# Interface variants of a minibinder against a YdhG-like protein

Target, a YdhG-like domain-containing protein from Nitrobacteraceae: MKRTSIPAFSDRNVAKVFDAYPEDIRARLVRLRGLIFDTAKNMEEVGPLEETLKWGQPSYLTTESGSGSTIRIGREKADGRIAMYFHCQTDLVATFRDLYPTQMTYGGNRSILFEASDRILEKALRHCIGLALTYHARKSAVKSNNVPVRKPASRTTPASARPKAAALKPRARQS

Starting minibinder, 64 residues: SDEDEDDLVFSAEDNRFMRENPGIAAFGRRIRRENPGRPYVKRMFLAQKAVEERFLRMAEENEQ

Predicted structure:
């Protein structure tokens, strides 16, 4: 086990969202945040993460590398459970259910839910986070595995052979 | 089952891995059902196995 320094908050609005939770909830969300950053640090193709808010929730994007799909964290409105959210158009949560059918609880096709009594299963959760953070890189590698990749997942925009449906970013988020 | 109809050649080690890791086998059955292209499905399965092995190695290093 190595001591990993978790990045300080650089986005003041994200910091405010964390600070607004009750302390016990905040501590658990900070732990999830730490796992996300630590997993990204251990996977060179992921590169630096962008931490921001999407729909009021802390969100982790592979904006620079384009390697993965966005992860969000927060609480379920219906029951207050802590959750990690994944893009509903991916098969990530379906994959997590295949791999960990009884070890974690899932919400639909979009989330992992954390029960108050459960220990966080770090190994399983790091695996799931790693799958999300490499989602696009892994799909590209499967499709093109018969020639050396000219550049490993270092392209800044995944202007792949296909849809640029993901026009990126809205600059104005409060509009 | 644990083998593709057209590309049956998995090593004994790979087959043992699938028996010991039912989640990977379940993943393989689902992607085969949802993606009926045979070489692509086997490559997706092997890529997922490699990711699993990568995370197992990372966990062992953390225990040192």
């Amino acid at each position: 086990m190595k001591r990993t320094s978790i990045p300080a908050f650089s986005d003041r609005n994200v910091a405010k969202v964390f600070d607004a939770y009750p302390e016990d909830i905040r501590a658990r969300l900070v732990r999830l945040r730490g796992l996300i950053f630590d997993t990204a640090k251990n996977m060179e193709e992921v590169g630096p993460l962008e931490e921001t808010l999407k729909w009021g929730q802390p969100s982790y994007l592979t904006t620079e590398s384009g390697s993965g799909s966005t992860i969000r964290i927060g609480r379920e409105k219906a029951d207050g459970r802590i959750a990690m959210y994944f893009h509903c158009q991916t098969d990530l949560v379906a994959t997590f259910r295949d791999l960990y059918p009884t070890q974690m609880t899932y919400g639909g096709n979009r989330s992992i839910l954390f029960e108050a009594s459960d220990r966080i299963l770090e190994k399983a959760l790091r695996h799931c986070i790693g799958l999300a953070l490499t989602y696009h890189a892994r799909k590209s590698a499967v499709k093109s595995n018969n020639v050396p990749v000219r550049k490993p997942a270092s392209r800044t925009t995944p202007a792949s052979a296909r849809p640029k449906a993901a026009a990126l970013k809205p600059r104005a988020r409060q509009s | 089952s644990d083998e593709d109809e057209d590309d049956l050649v998995f090593s004994a080690e790979d087959n043992r891995f699938m028996r010991e890791n039912p989640g990977i086998a379940a993943f393989g059955r689902r992607i085969r059902r949802e993606n009926p292209g045979r070489p692509y499905v086997k490559r997706m399965f092997l890529a997922q196995k490699a990711v699993e092995e990568r995370f197992l190695r990372m966990a062992e290093e953390n225990e040192q």

The site was largely helical. Binder helix 3 lay against a partly acidic patch formed by target D91, A94, T95 and D98. Binder helix 4 ran from target V142 past H127 and G130 to N42, M43 and K123. All structures and binding outcomes described here were computed, and none was measured.

Each mutant was made from the baseline, meaning the best design at that point, and compared with it.

## Helix 3 and the following loop

The first mutant combined I to W at position 24 with R to N at position 30, and its predicted affinity came out far behind the baseline. Binder R30 had formed salt bridges with target D91 and D98 and a hydrogen bond to T95, while binder I24 had only grazed target L99. The mutant could not be placed reliably on the target. Asparagine lacks arginine's charge and reach, although the bulky tryptophan may also have contributed.

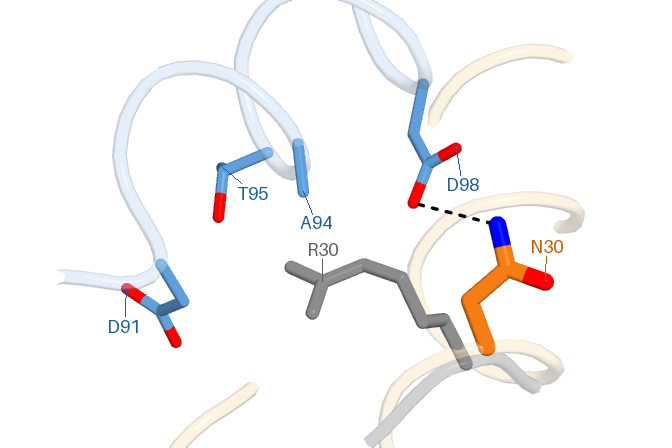
R to N at position 30, with the old side chain in gray, the new one in orange, and target D91, A94, T95 and D98 in blue. Throughout, dashed lines are the polar contacts of just the one model drawn; only those that persist from model to model count as bonds in the text.

Predicted binding after R to V at position 30 alone was sharply reduced, and no dependable bound structure emerged. A short, nonpolar valine cannot pair with target D91 and D98, which suggested that the interface relied on the arginine's polar network.

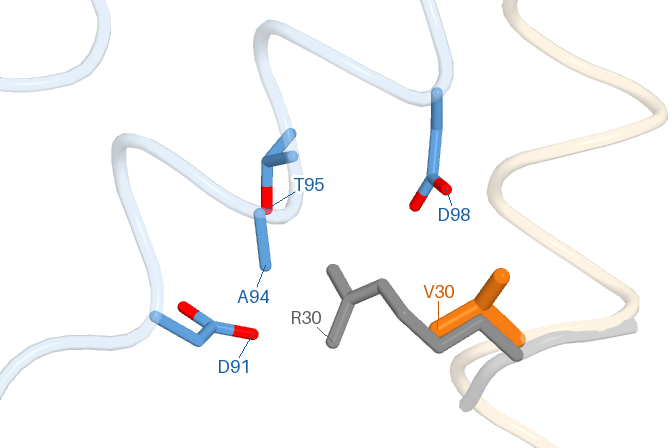
R to V at position 30, overlaid on the earlier pose beside target D91, A94, T95 and D98.

With G to D at position 37, the binder was predicted to bind better. Neither residue at this loop position made a steady contact with the target, so the contacts did not explain the gain. The edit entered the baseline.

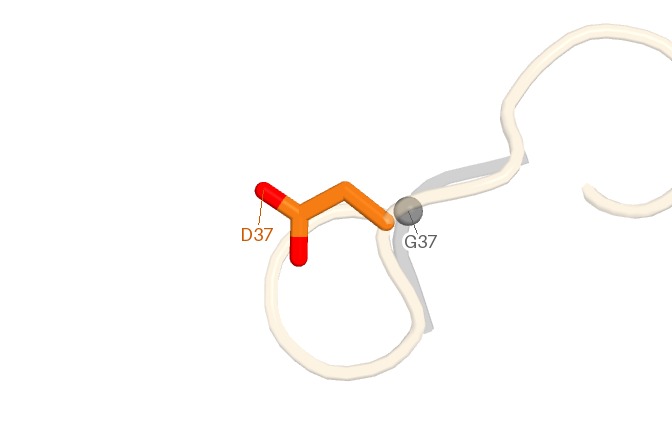
G to D at position 37, with no target residue near enough to be drawn.

## The target-facing sides of helices 3 and 4

Changing M to F at position 58 and N to W at position 62 lowered predicted affinity. Binder F58 rested against target N42, as the methionine had, while position 62 exchanged a faint contact with target K2 for packing against R126. The contacts offered no clear cause, and the effects of the two aromatic residues could not be separated.

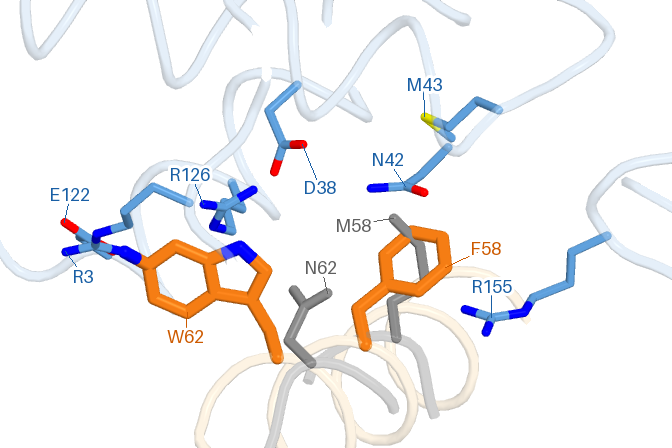
M to F at position 58 and N to W at position 62, with nearby target residues including D38, N42, M43 and R126.

The binder with G to E at position 23 was a far weaker predicted hit than the baseline. The glycine had lightly touched target D98 and L99, and the mutant had no well-defined binding mode. Glutamate probably crowded this close approach, and it may also have been repelled by D98.

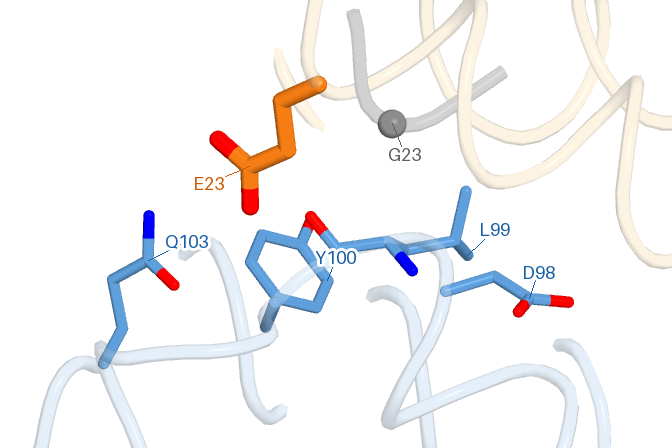
G to E at position 23, overlaid on the earlier pose near target D98, L99, Y100 and Q103.

The modelled effect of Q to M at position 48 with F to Q at position 55 was strongly detrimental. Binder Q48 had made only glancing contacts, whereas F55 had nestled among target M43, R126, H127 and G130. No reliable complex was obtained. Replacing that ring with a polar amide was the likelier cause, though neither edit was tested alone.

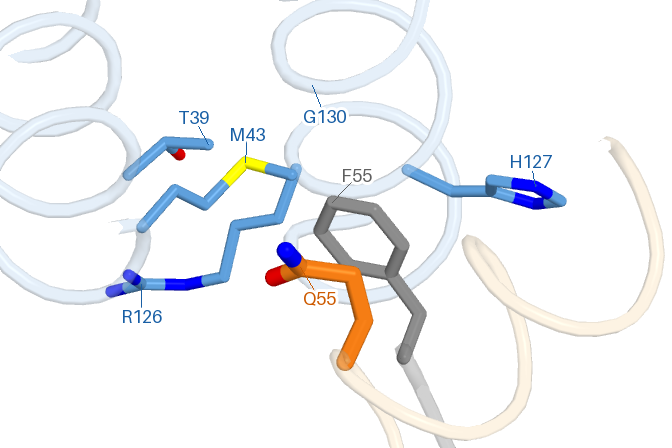
F to Q at position 55, overlaid on the earlier pose among target T39, M43, R126, H127 and G130.

With R to E at position 30 and R to N at position 54, computed affinity fell far behind the baseline, and the binder's placement became uncertain. The first edit put an acid where arginine had paired with target D91 and D98. The second removed an arginine that had lain against target M43 and formed a salt bridge with E45. Both plausibly worsened the charge match.

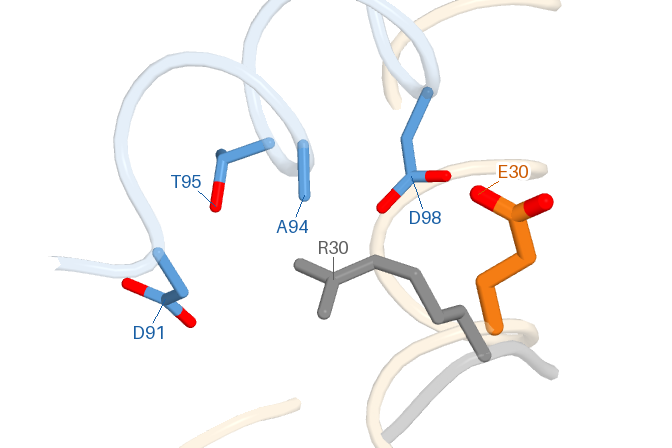
R to E at position 30, superimposed on the earlier pose with target D91, A94, T95 and D98.

Predicted binding after R to L at position 30 and E to P at position 52 was greatly reduced, with no trustworthy bound arrangement. Leucine offered bulk but could not replace the arginine's salt bridges. Binder E52 had packed against target H127 and hydrogen-bonded to it; proline lacks that polar side chain and may also have distorted helix 4.

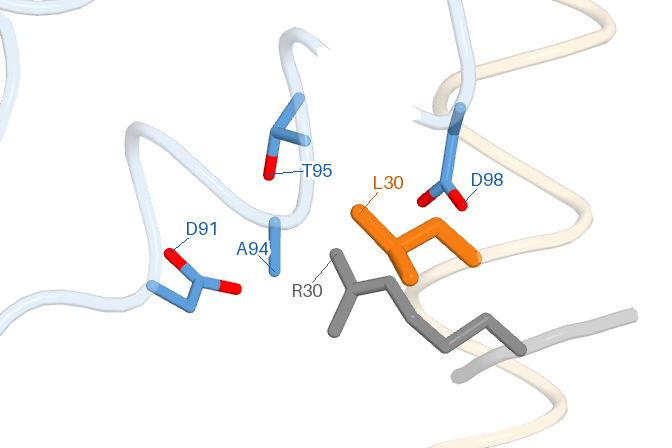
R to L at position 30, overlaid on the earlier pose beside target D91, A94, T95 and D98.

## Along helix 4

With E to K at position 63, the interface was predicted to bind far worse. In the baseline, binder E63 had formed a salt bridge with target K123. The mutant gave no convincing complex, probably because an attractive pair had been replaced by two positive charges.

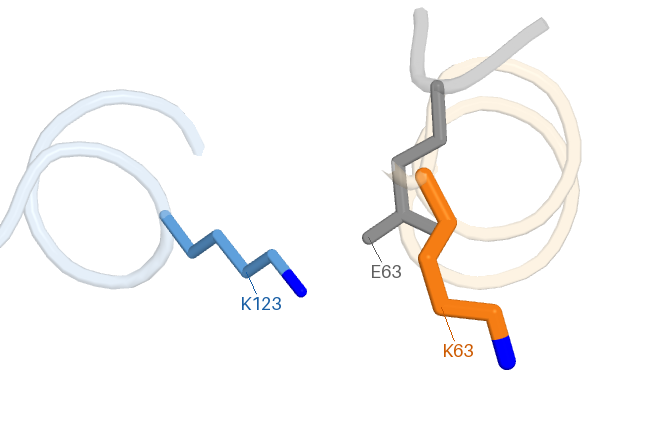
E to K at position 63, overlaid on the earlier pose next to target K123.

Changing D to E at position 4 and E to H at position 52 raised predicted affinity. Position 4, in helix 1, had no steady target contact before or after. Binder H52 still packed against target H127 but lacked the glutamate's hydrogen bond, so that bond appeared dispensable. A ring may suit this contact, although the gain could not be assigned to either edit. Both were carried forward.

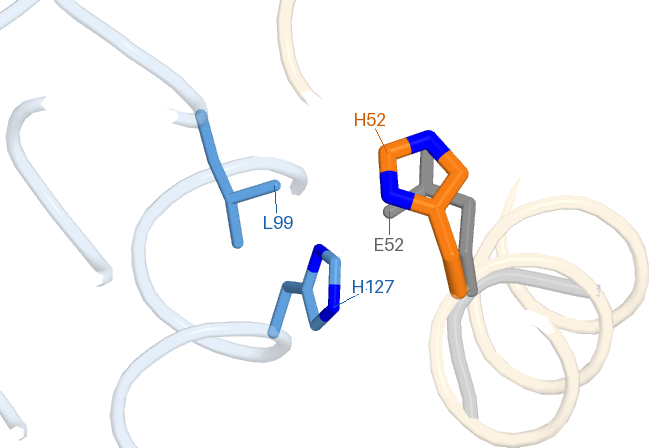
E to H at position 52, with target L99 and H127.

The binder with N to E at position 62 was a comparable hit to the baseline in the predictions. The asparagine had just brushed target K2. In a shifted pose, the glutamate formed a salt bridge with target R126 but also approached the negatively charged D38. Attraction and repulsion may have cancelled, and the edit was not retained.

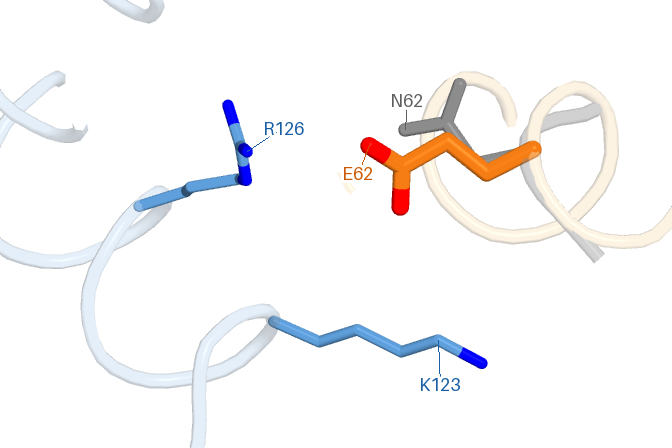
N to E at position 62 near target K123 and R126, with the old binder overlaid on the new pose.

The expected effect on affinity of M to I at position 44 with V to L at position 51 was severely detrimental. Position 44 still skimmed target V142, and position 51 still met target L131, but the binder shifted. These contacts did not explain the loss; altered branching or size may have disturbed how the helix sat.

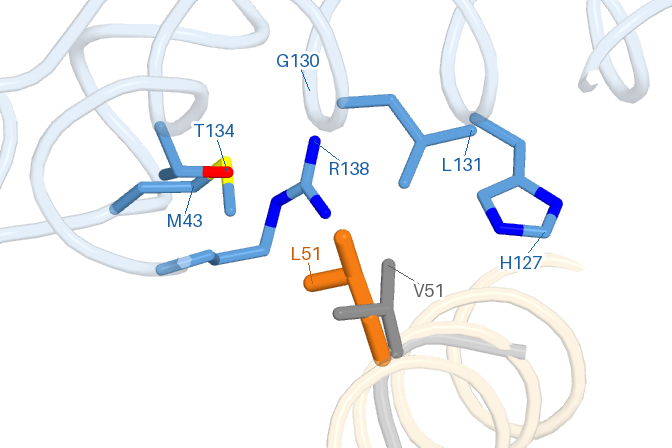
V to L at position 51 near target H127, G130, L131 and T134, with the old binder overlaid on the new pose.

For F to S at position 55, predicted affinity came out far behind the baseline. The phenylalanine had contacted target T39, M43, R126, H127 and G130, and with serine the binder could not be positioned with confidence. This single edit supported the inference that the pocket needed a large, nonpolar occupant.

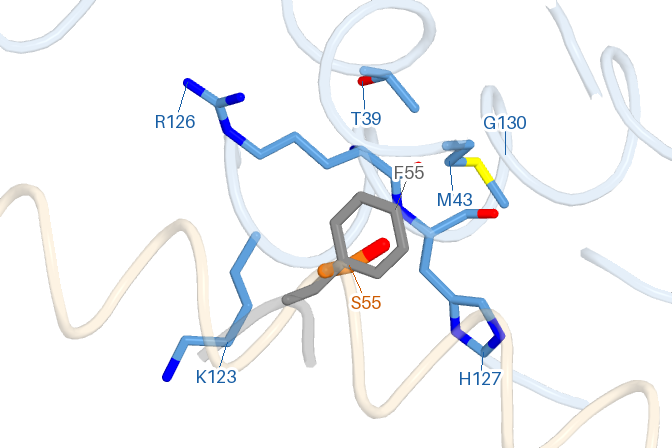
F to S at position 55, with target T39, M43, K123, R126, H127 and G130.

## Helix 3 and its partner helix

Modelled binding after F to L at position 27 and R to D at position 30 was sharply reduced, leaving no credible bound structure. Binder F27 had lain across target T95 and D98, beside the R30 salt bridges. Aspartate would probably be repelled by this patch. Because losing R30 alone had been so damaging, the mutant revealed little about L27.

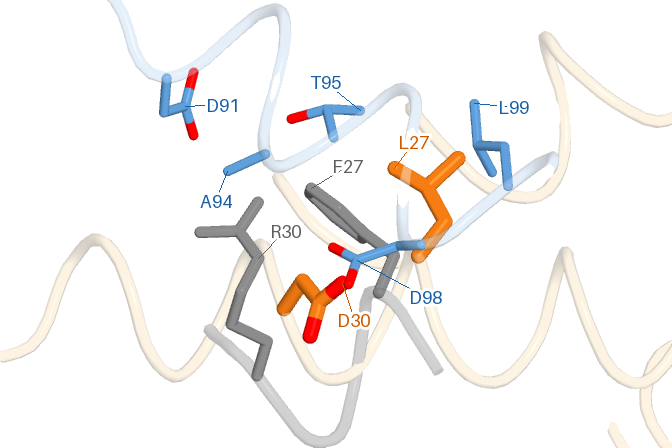
F to L at position 27 and R to D at position 30, overlaid on the earlier pose with target D91, A94, T95, D98 and L99.

With F to K at position 27 and F to L at position 55, the binder was predicted to bind far worse. K27 gave up the packing against target T95 and D98 and scarcely reached D91. L55 kept target M43, H127 and G130 and added L131, but lost T39 and R126.

The pose also moved. Binder A26 lost its contact with target D98, and binder R43 lost those with target V142 and N145. New contacts from binder M44, V51 and H52 to target V142, R138 and H127, respectively, did not compensate. Either aromatic ring, or both, may have helped seat the binder.

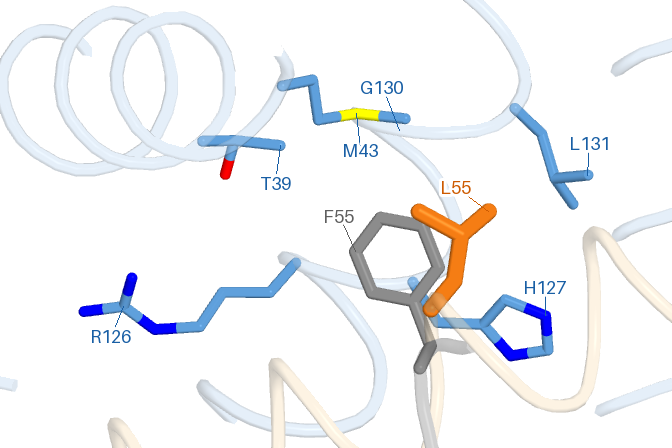
F to L at position 55, with target T39, M43, R126, H127, G130 and L131.

Changing G to Y at position 23 greatly lowered predicted affinity, and the binding mode was left unresolved. Neutral tyrosine thus joined glutamate as a poor replacement for glycine beside target D98 and L99. Lack of room was a simpler shared explanation than charge.

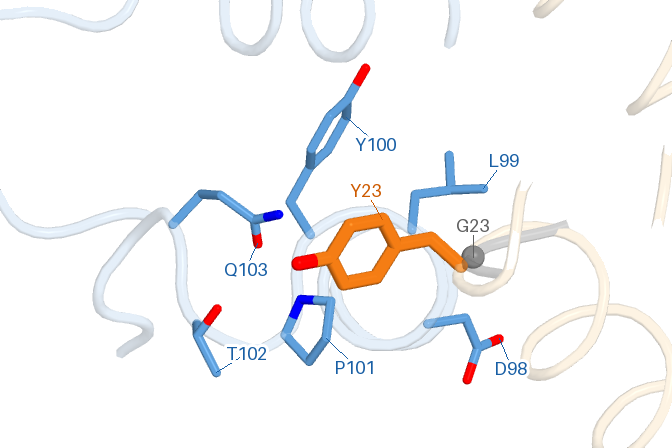
G to Y at position 23, overlaid on the earlier pose beside target D98 through Q103.

The binder with R to E at position 30 and R to V at position 43 was a far weaker predicted hit than the baseline, with no dependable placement. Binder R43 had hydrogen-bonded to the backbone of target V142 and packed against N145 and V147. Valine's side chain cannot make that bond, but the charge reversal facing target D91 and D98 may have been enough to cause the loss.

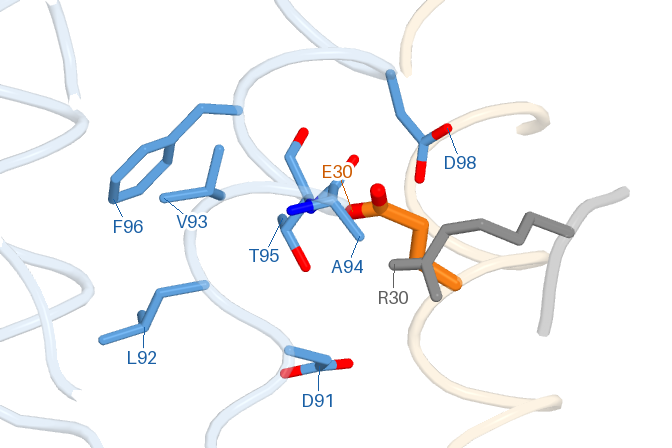
R to E at position 30, overlaid on the earlier pose with target residues including D91, A94, T95 and D98.

The computed effect on affinity of I to E at position 24 with L to E at position 46 was beneficial. Binder E24 packed against target L99, as isoleucine had in the baseline, and position 46 remained without a steady target contact. Elsewhere, binder R43 gained packing against target V142. Glutamate may suit these positions if they are partly exposed, but the contacts did not establish a cause or single out an edit. Both edits were kept.

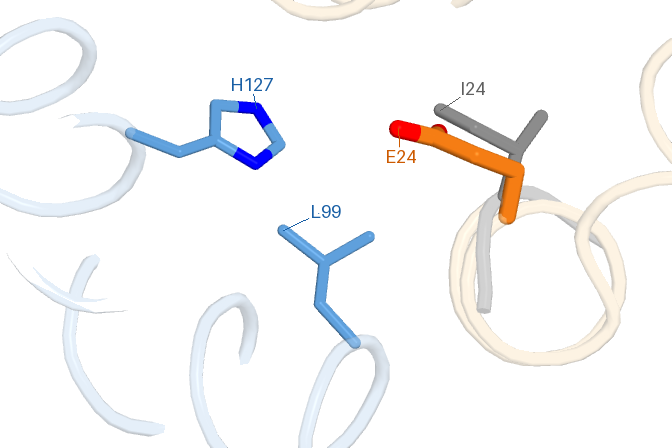
I to E at position 24 near target L99 and H127, with the old binder overlaid on the new pose.

## The whole interface

The best design carried D to E at position 4, I to E at 24, G to D at 37, L to E at 46 and E to H at 52. It was predicted to bind far better than the start, and its interface was modelled with confidence.

Final sequence: SDEEEDDLVFSAEDNRFMRENPGEAAFGRRIRRENPDRPYVKRMFEAQKAVHERFLRMAEENEQ

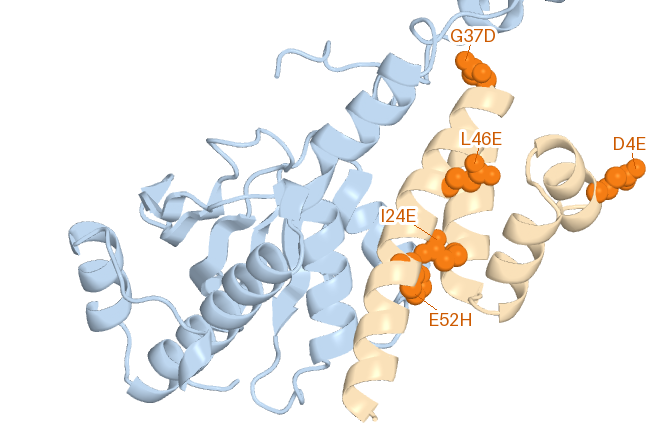
The final complex, with the target in pale blue, the binder in pale orange and side chains that differ from the start as orange spheres.

The predictions favored two anchors on the binder: arginine at position 30, pairing with target D91 and D98, and phenylalanine at 55, packing between target M43 and H127. Single edits also supported glycine at 23, where space appeared tight, and glutamate at 63, opposite target K123.

Evidence from paired edits was less direct. It favored an aromatic ring at 27, arginines at 43 and 54 facing target V142 and E45, histidine at 52 against target H127, and retention of binder M44 and V51. Acidic residues at 24, 37 and 46 accompanied better predicted binding without forming salt bridges to the target.

The predictions argued against replacing binder R30, adding bulk at 23, placing a small or polar residue at 55, or putting a positive charge at 63. Aromatic residues introduced together at 58 and 62 were also disfavored.